The target is a DUF4352 domain-containing protein from an unclassified Quinella, and the sequence shown may be just one domain of it. The site of interest consists mostly of β-strands, with some adjoining loop residues.

Target sequence: MKKFFATFAFAAVMMFAAFAPRAHAEVNIGVNEAYFDQAHGEIVLYTTVENTINQPVHLREFQVNQLTIYDADHNPIWTGSVDFTGLNVPIGANGAVRMTFTIANTTPPDYNGKIFVNDDSLVMWTTD

The binder is a nanobody of 126 residues, which starts as: QVQLVESGGGPVEAGGSLRLSCAASGRTSGIKAMAWFRQAPGKEREFLSVLFRRSDFISIADSVKGRFTMSRDPAKITVYLQMNGLKPEDTAVYYCAALRRGGSYNIRSVDSYDDWGQGTQVTVSS

Predicted structure:
Amino acid sequence: MKKFFATFAFAAVMMFAAFAPRAHAEVNIGVNEAYFDQAHGEIVLYTTVENTINQPVHLREFQVNQLTIYDADHNPIWTGSVDFTGLNVPIGANGAVRMTFTIANTTPPDYNGKIFVNDDSLVMWTTD
Amino acid sequence: QVQLVESGGGPVEAGGSLRLSCAASGRTSGIKAMAWFRQAPGKEREFLSVLFRRSDFISIADSVKGRFTMSRDPAKITVYLQMNGLKPEDTAVYYCAALRRGGSYNIRSVDSYDDWGQGTQVTVSS
């Protein structure tokens, strides 16, 4: 058993070790912080949009079918579908921009600490 | 799996019009965008237009803007390409494509689309 697994593991490890893992997609959006505006029924997402390719791009849509926001203890504190459309955000070659996305007409949690989000977004962009 | 079937191609005289249809079937609830491409003889596949399913955002390539428009049937997973003022250089096989995967995608790139139709031939005579 160990000898069989070690043989597969060595071959797989050698192939895997030849490929560096990718940290990010070509154009990606990281959610840095959130402000939970209970008075206005809004959640403001503070993000970084990164372009890792060697030509300018435009961000066109940012969608998460089921965005889940977690508190510092990894408990889910909000979930919903988001779809930010009609975007025309230029990002230079190998560049990044900071921007906000506002989720309106919602019930924000009563929370002001560190957050985590799920990582299953759809990001649509163009090179023009 | 998703199956895409294009229809509405055929011969047409220069200056004429055609309306292409692409009907999607199978597991269509996961479709995030549908697009039209074309491939003329001896050329690479060219992006024409895309419709985002949830937002209904439409982008049309500059080369056909003003002549081609994209739309959808609100009751079905069907998109249309209305082609007016057709020219001989519009002669190509026209393809429908669908994007179903989550991730980060260049919507003008052929590599972004999971599913493709068989294509429909459009032939524009002088």
């Amino acid at each position: 058993m160990k000898k069989f697994f070690a043989t597969f593991a060595f071959a797989a490890v050698m192939m895997f070790a030849a490929f560096a893992p990718r940290a990010h997609a070509e154009v990606n959006i990281g959610v840095n912080e959130a402000y939970f505006d209970q008075a206005h029924g809004e959640i403001v997402l503070y993000t970084t949009v990164e372009n890792t390719i060697n030509q300018p791009v435009h961000l066109r849509e940012f969608q998460v079918n089921q965005l889940t926001i977690y508190d510092a203890d990894h408990n889910p504190i909000w979930t919903g579908s988001v779809d930010f459309t009609g975007l025309n955000v230029p990002i230079g070659a190998n560049g990044a921009v900071r921007m906000t996305f506002t989720i309106a007409n919602t019930t924000p949690p009563d929370y002001n600490g560190k957050i985590f989000v799920n990582d299953d977004s759809l990001v649509m962009w163009t090179t023009d | 799996q998703v199956q895409l079937v294009e229809s509405g191609g055929g011969p047409v005289e220069a200056g004429g019009s055609l309306r292409l249809s692409c009907a999607a079937s199978g597991r269509t609830s996961g479709i995030k965008a549908m697009a039209w491409f074309r491939q003329a003889p001896g050329k690479e596949r060219e992006f024409l237009s895309v419709l985002f399913r949830r937002s209904d955002f439409i982008s049309i390539a500059d080369s056909v803007k003003g002549r081609f428009t994209m739309s959808r049937d609100p009751a079905k997973i069907t998109v249309y390409l209305q082609m007016n003022g057709l020219k001989p250089e519009d002669t190509a096989v026209y393809y429908c494509a669908a994007l179903r995967r989550g991730g980060s995608y260049n919507i003008r790139s052929v590599d972004s689309y999971d599913d493709w139709g068989q294509g429909t031939q459009v032939t524009v005579s002088s």

Every statement about structure or binding here rests on computation, not on experiment. Residues are numbered sequentially along each chain, without an antibody scheme. All mutations are in the binder, and each variant is made from and compared with the incumbent, the best design so far.

Would Y105→G, in CDR3, be a gain or a loss for binding to the target?

A predicted loss, so the starting design remains the incumbent. Neither design can be placed on the target with confidence, leaving no contacts to explain the result. Trading an aromatic ring for glycine may make the loop too flexible.

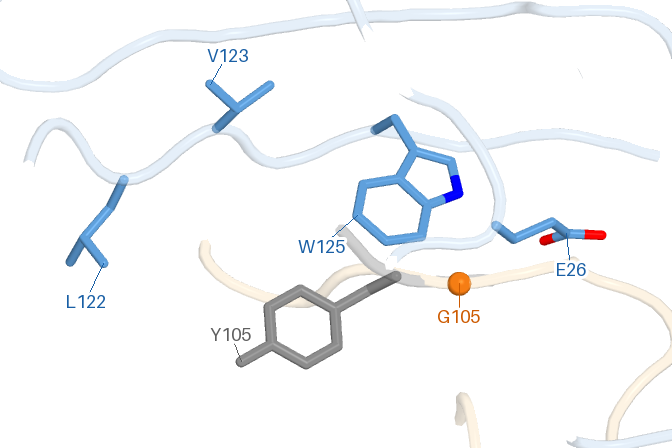
Y105→G near target E26, L122, V123 and W125, with the old side chain in gray, the new one in orange and target residues in blue. In every panel, a dashed line is a polar contact in that particular model; only those that persist from model to model count as bonds in the text.

Does F57→Q, in CDR2, improve complementarity at the interface?

Yes, predicted binding improves, and this variant becomes the incumbent. The binder now has a credible placement, in which Q57 rests against G86 in a target loop. A flexible, polar amide may suit that stretch of backbone better than a phenyl ring does, at least with the rest of CDR2 as it stands.

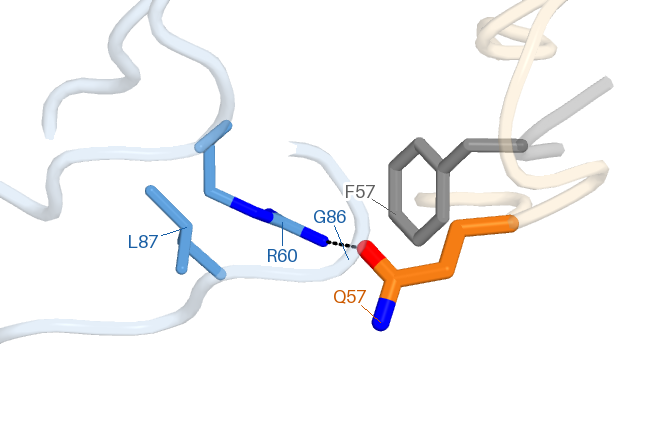
F57→Q with target R60, G86 and L87.

Is it true that A33→W, in CDR1, would impair recognition of the target?

True, recognition is predicted to suffer, and alanine stays. Binder A33 only grazes target M124, and with tryptophan there the binding mode becomes uncertain. A light contact need not mean spare room, and the indole is probably too large for this spot.

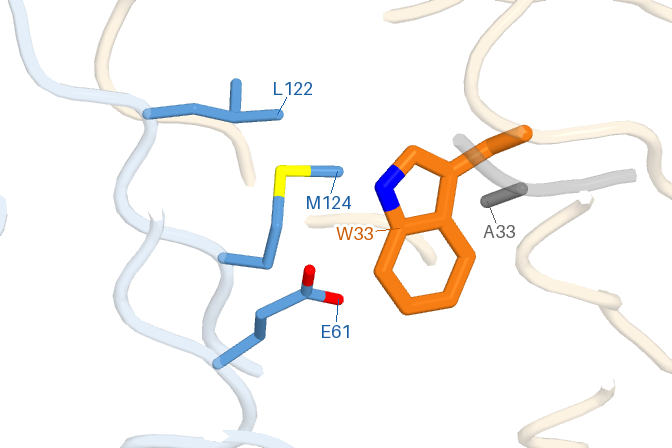
A33→W with target E61, L122 and M124.

Does the I107→V variant, altered in CDR3, enhance binding?

Yes, it enhances predicted binding and is carried forward. Binder I107 lies against target M124 and T126 and forms a main-chain hydrogen bond with W125. Valine gives up the T126 contact but keeps the rest. It is likewise β-branched and well suited to a strand, and its smaller size may let the backbones pair more comfortably.

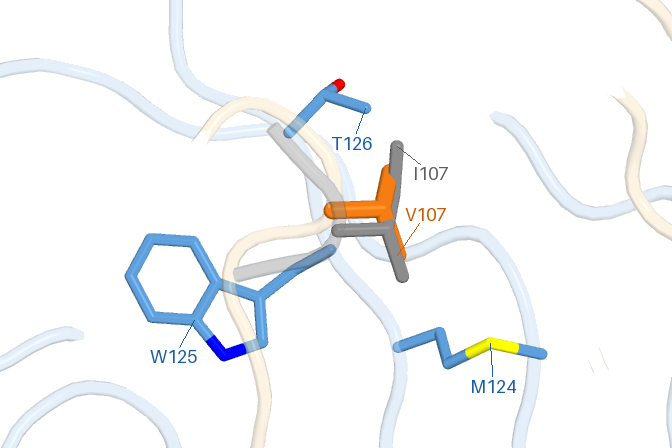
I107→V with target M124, W125 and T126.

Would G103→A together with V107→I, both in CDR3, be a gain or a loss?

A large predicted loss, and neither is kept. In the incumbent, G103 pairs its backbone with target S121 and V123, while V107 pairs with target W125. The variant has no reliable placement. Restoring isoleucine undoes the previous gain, and the size of the drop suggests that alanine hurts too, perhaps by crowding the paired backbones, though it is not tested alone.

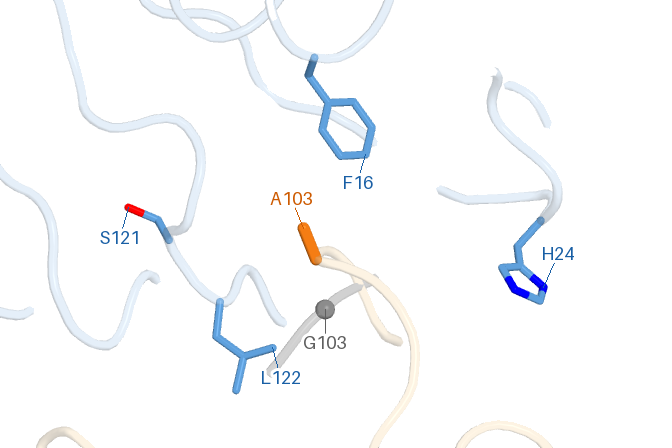
G103→A with target F16, H24, S121 and L122.

Do the CDR3 mutations G102→R and S104→N improve the fit to the target?

Yes, modelled binding improves, and both enter the incumbent. Binder G102 only brushes target S121 and L122, whereas the long arginine hydrogen-bonds to the backbone and side chain of target Q63 and leans on N65. Binder N104 preserves serine's hydrogen bonds to target W125 and the V27 backbone, and adds contact with V123. Elsewhere, binder R54 loses its packing against target D83. Either mutation could account for the gain.

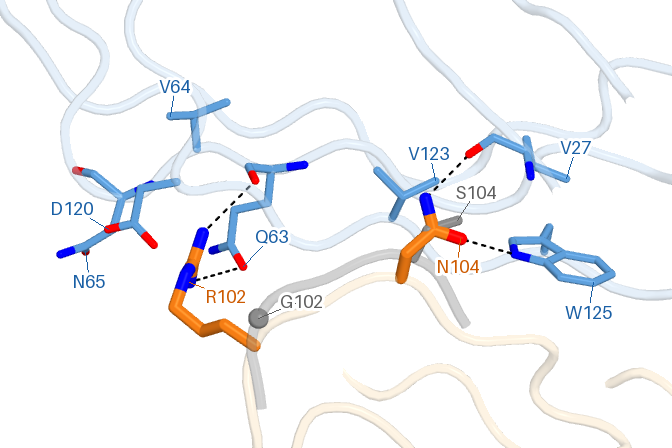
S104→N and G102→R with target residues including V27, Q63, N65, V123 and W125.

Is it true that R54→K, in CDR2, would impair recognition?

Not true; predicted recognition stays about steady, and the incumbent keeps R54. Both side chains form a salt bridge with target D83 and lie against T85, and lysine also packs against D83. The positive charge they share probably matters more than their shape.

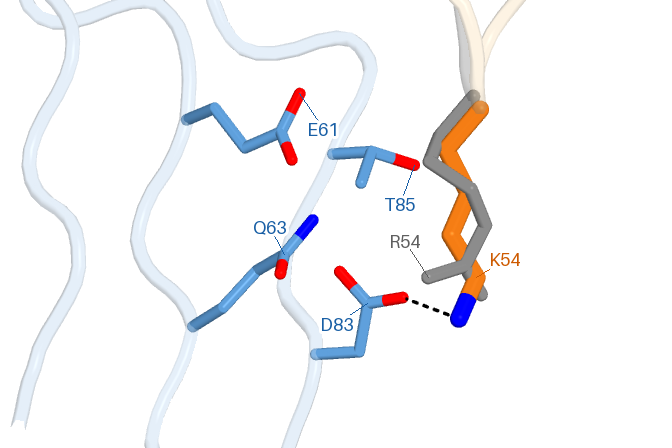
R54→K with target E61, Q63, D83 and T85.

Does a variant with A33→F in CDR1 and F52→Y, S55→H and S59→W in CDR2 enhance binding?

No, it sharply reduces predicted binding and is dropped. In the incumbent, F52 sits against target R60 and M124, and S55 against target T85, while A33 and S59 skim target M124 and R60 respectively. With all four enlarged, no dependable complex emerges. Crowding is a plausible cause, but no single mutation can be blamed.

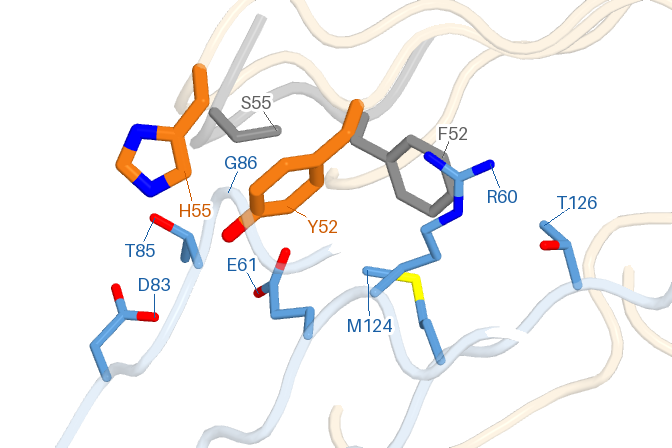
F52→Y and S55→H, laid onto the earlier design's pose, with target residues including R60, T85 and M124.

Would S55→I and S59→H in CDR2, with G103→N and Y105→F in CDR3, be a gain or a loss?

A heavy loss in predicted binding, so the incumbent stands. Its Y105 rests on target L122 and pairs its backbone with V123 and W125, continuing the pairing made by binder G103. These contacts, and those of binder S55 and S59 with target T85 and R60, cannot be traced in the variant, whose placement is uncertain. Replacing the glycine is again a suspect, though the other mutations may contribute.

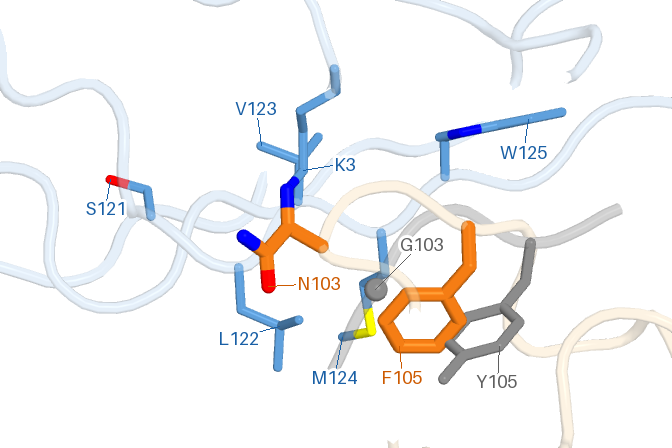
Y105→F and G103→N with target K3 and S121 through W125.

Do F52→Y and S55→L in CDR2, with Y105→L and R108→Y in CDR3, improve complementarity?

No, computed binding worsens greatly, and none is adopted. The incumbent's R108 lies along target T126 and hydrogen-bonds to the T127 backbone. The variant replaces it along with side chains that meet target R60, M124, T85 and L122, and it finds no convincing position on the target. The contacts do not reveal which mutation costs most.

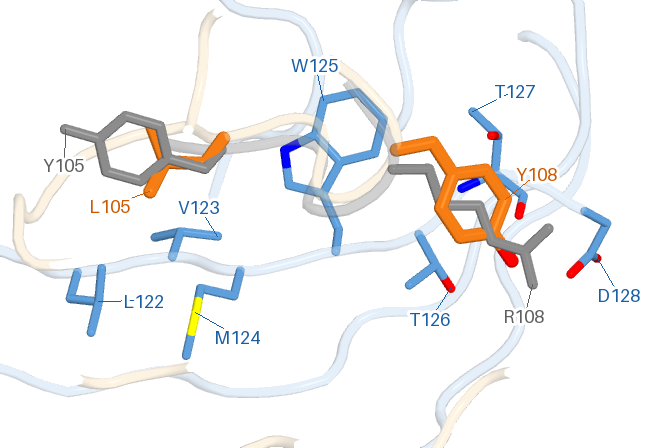
Y105→L and R108→Y, laid onto the earlier design's pose, with target L122 through D128.

Is it true that R53→W in CDR2, with N104→S in CDR3, would impair recognition?

Not true; recognition is predicted to improve, and both are carried forward. Binder S104 retains the hydrogen bonds to target W125 and the V27 backbone, and nestles against A25 where asparagine meets V123. Binder position 53 makes no consistent target contact as either arginine or tryptophan. The contacts offer no clear explanation, and any effect of W53 may be indirect.

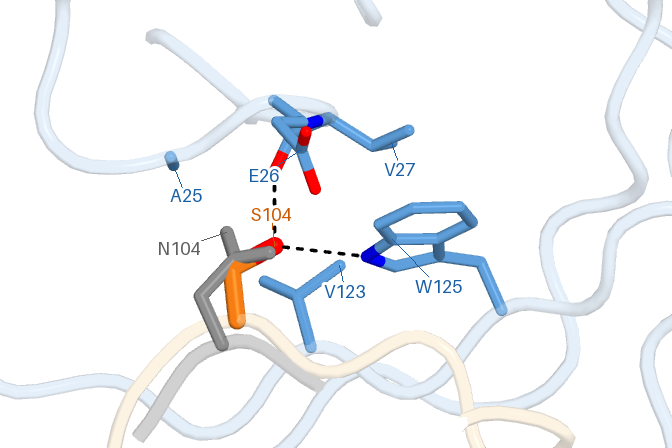
N104→S with target A25, E26, V27, V123 and W125.

Does a variant with F52→W in CDR2 and L99→V, R102→M and S104→L in CDR3 enhance binding?

No, predicted binding falls steeply, and the incumbent is unchanged. The variant cannot be positioned reliably. Methionine and leucine cannot supply the side-chain hydrogen bonds that binder R102 makes to target Q63 and binder S104 makes to target V27 and W125, which may be part of the cause. Resizing binder F52 and L99 could also disturb the fit around target M124.

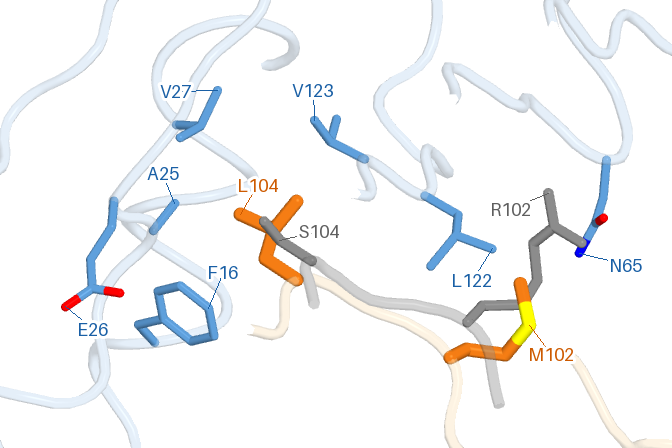
S104→L and R102→M with target residues including A25, V27, N65 and L122.

Would S104→E alone, in CDR3, be a gain or a loss?

A large predicted loss, so serine stays. Glutamate touches target V123 but forfeits serine's contact with A25 and its hydrogen bonds to W125 and the V27 backbone. Serine and asparagine are compact and neutral, and both can donate a hydrogen bond. Glutamate is longer, charged and normally only an acceptor, which likely makes it a poor match here.

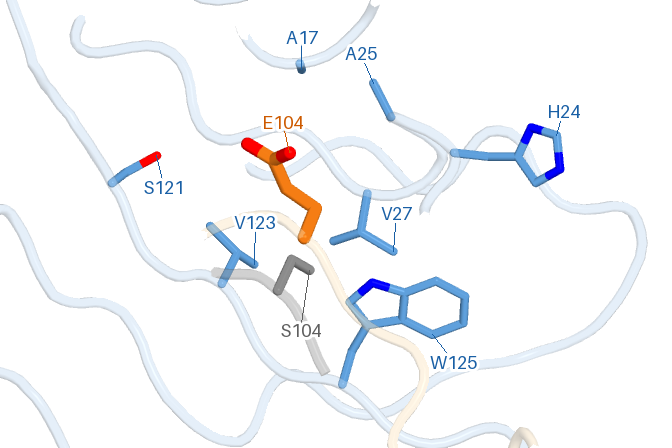
S104→E with target residues including A25, V27, V123 and W125.

Do L99→F, G103→T, N106→G and V107→L, all in CDR3, improve complementarity?

No, modelled binding becomes far worse, and the variant is set aside. Binder T103 loses glycine's backbone pairing with target S121 and V123, and G106 scarcely reaches target W125, against which asparagine packs. Binder S104 also loses its bond to target V27, and binder K32 and R102 lose their packing against target M124 and N65 respectively.

Binder L107 keeps valine's contacts, and some others even grow: F99 presses on target L122 and M124, F52 reaches target E61 and T126, and Q57 bonds to the backbone of target L87. These additions apparently cannot make up for the disrupted CDR3 pairing.

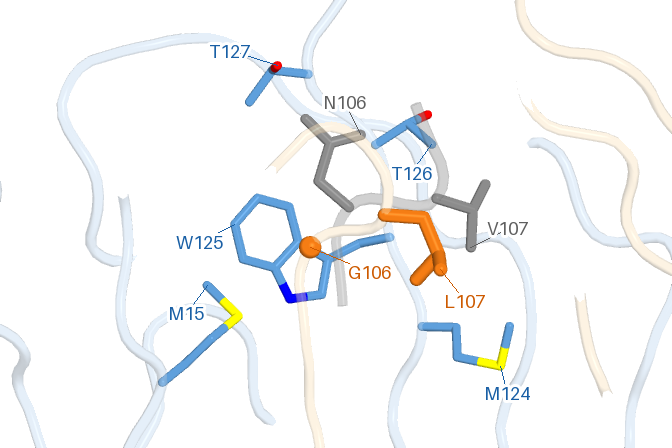
V107→L and N106→G with target M15 and M124 through T127.

Is it true that A33→F in CDR1, F52→S and S59→G in CDR2, and R101→N in CDR3 would impair recognition?

True, the predicted impairment is severe, and all four are discarded. No trustworthy binding mode remains. Serine removes the ring that binder F52 sets against target R60 and M124, while phenylalanine at 33 may crowd the interface. Binder S59 and R101 have only glancing contacts to lose, with target R60 and L122, but the effects cannot be separated.

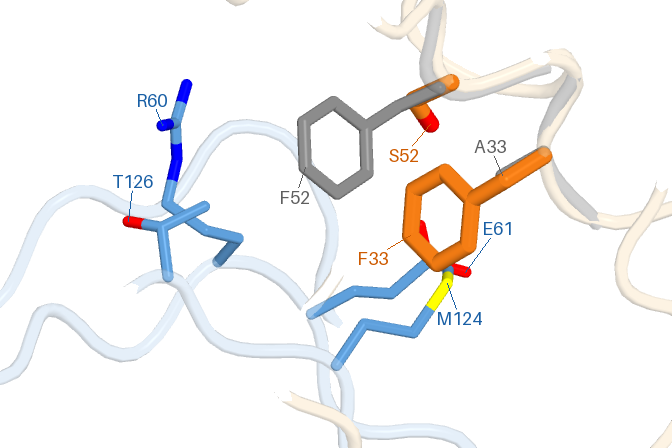
F52→S and A33→F, laid onto the earlier design's pose, with target R60, E61, M124 and T126.

Does a variant with F52→L, R54→K and Q57→F in CDR2 and R102→S in CDR3 enhance binding?

Yes, it enhances predicted binding and becomes the incumbent. Binder L52 keeps contact with target M124 but leaves R60. The restored F57 takes up that R60 contact in place of glutamine's packing and hydrogen bond at target G86. This handover may explain why phenylalanine is acceptable now, although replacing it helps in the starting design.

Binder K54 maintains the salt bridge to target D83 and packs against D83 and T85. Binder S102 gives up arginine's contacts with target Q63 and N65 and only skims D120 through L122. Meanwhile, binder L99 settles onto target M124, and binder R108 onto target D128. The credit belongs to the set as a whole.

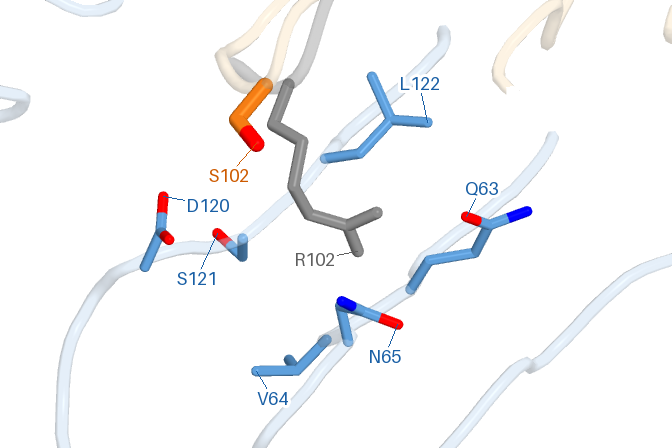
R102→S with target Q63 through N65 and D120 through L122.

Would F57→K in CDR2, with S102→R in CDR3, be a gain or a loss?

A large predicted loss, and the incumbent holds. Binder R102 gains a salt bridge with target D120 and contact with N65, but K57 leaves target R60 for G86, and binder K32 loses its hydrogen bond to target Q63. Since earlier incumbents carry R102, a lysine near the positively charged R60 is a reasonable suspect, though neither mutation is isolated.

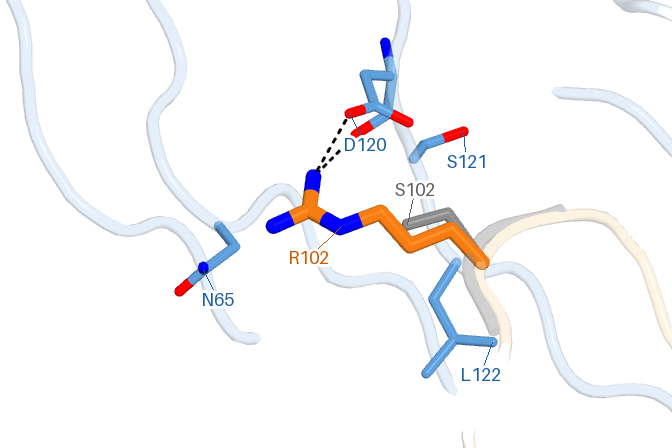
S102→R with target N65, D120, S121 and L122.

The best design overall differs from the start by F52→L, R53→W, R54→K, G102→S and I107→V. It is predicted to bind far better, and its interface is modelled with confidence.

Final sequence: QVQLVESGGGPVEAGGSLRLSCAASGRTSGIKAMAWFRQAPGKEREFLSVLLWKSDFISIADSVKGRFTMSRDPAKITVYLQMNGLKPEDTAVYYCAALRRSGSYNVRSVDSYDDWGQGTQVTVSS

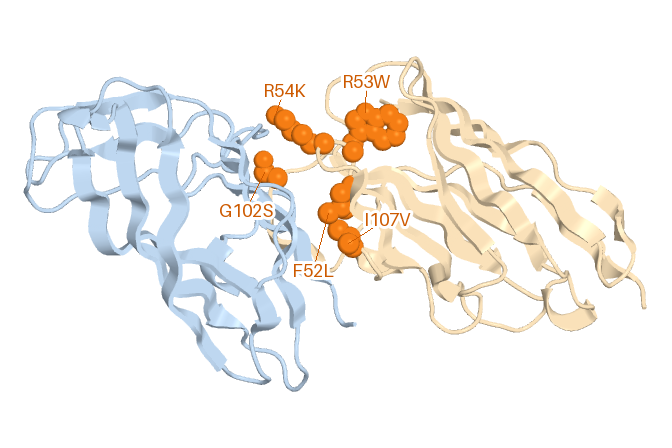
The whole final complex, with the target in pale blue, the binder in pale orange and side chains that differ from the start as orange spheres.

What does this target want from a binder?

The predictions favor a CDR3 that runs alongside the target's strand from S121 to W125, pairing backbones through binder G103, Y105 and V107. They favor glycine at 103, a compact, neutral hydrogen-bonding side chain at 104, tyrosine at 105 against target L122, and valine over isoleucine at 107. Binder N106 and R108 extend the contact over target W125, T126 and D128.

Around this core, the favored design covers target M124 with the nonpolar L52, L99 and V107, joined by K32, which also bonds to target Q63. A positive side chain at 54, lysine or arginine, meets target D83. The preferred residues at binder positions 57 and 102 appear to depend on the rest of the design.

The predictions disfavor bulk at binder position 33, glutamate at 104 and glycine at 105. Every variant that replaces G103 or enlarges F52 also fares far worse, though always in company with other mutations. Added packing or a new salt bridge is no assurance of better predicted binding when existing hydrogen bonds are lost along the way.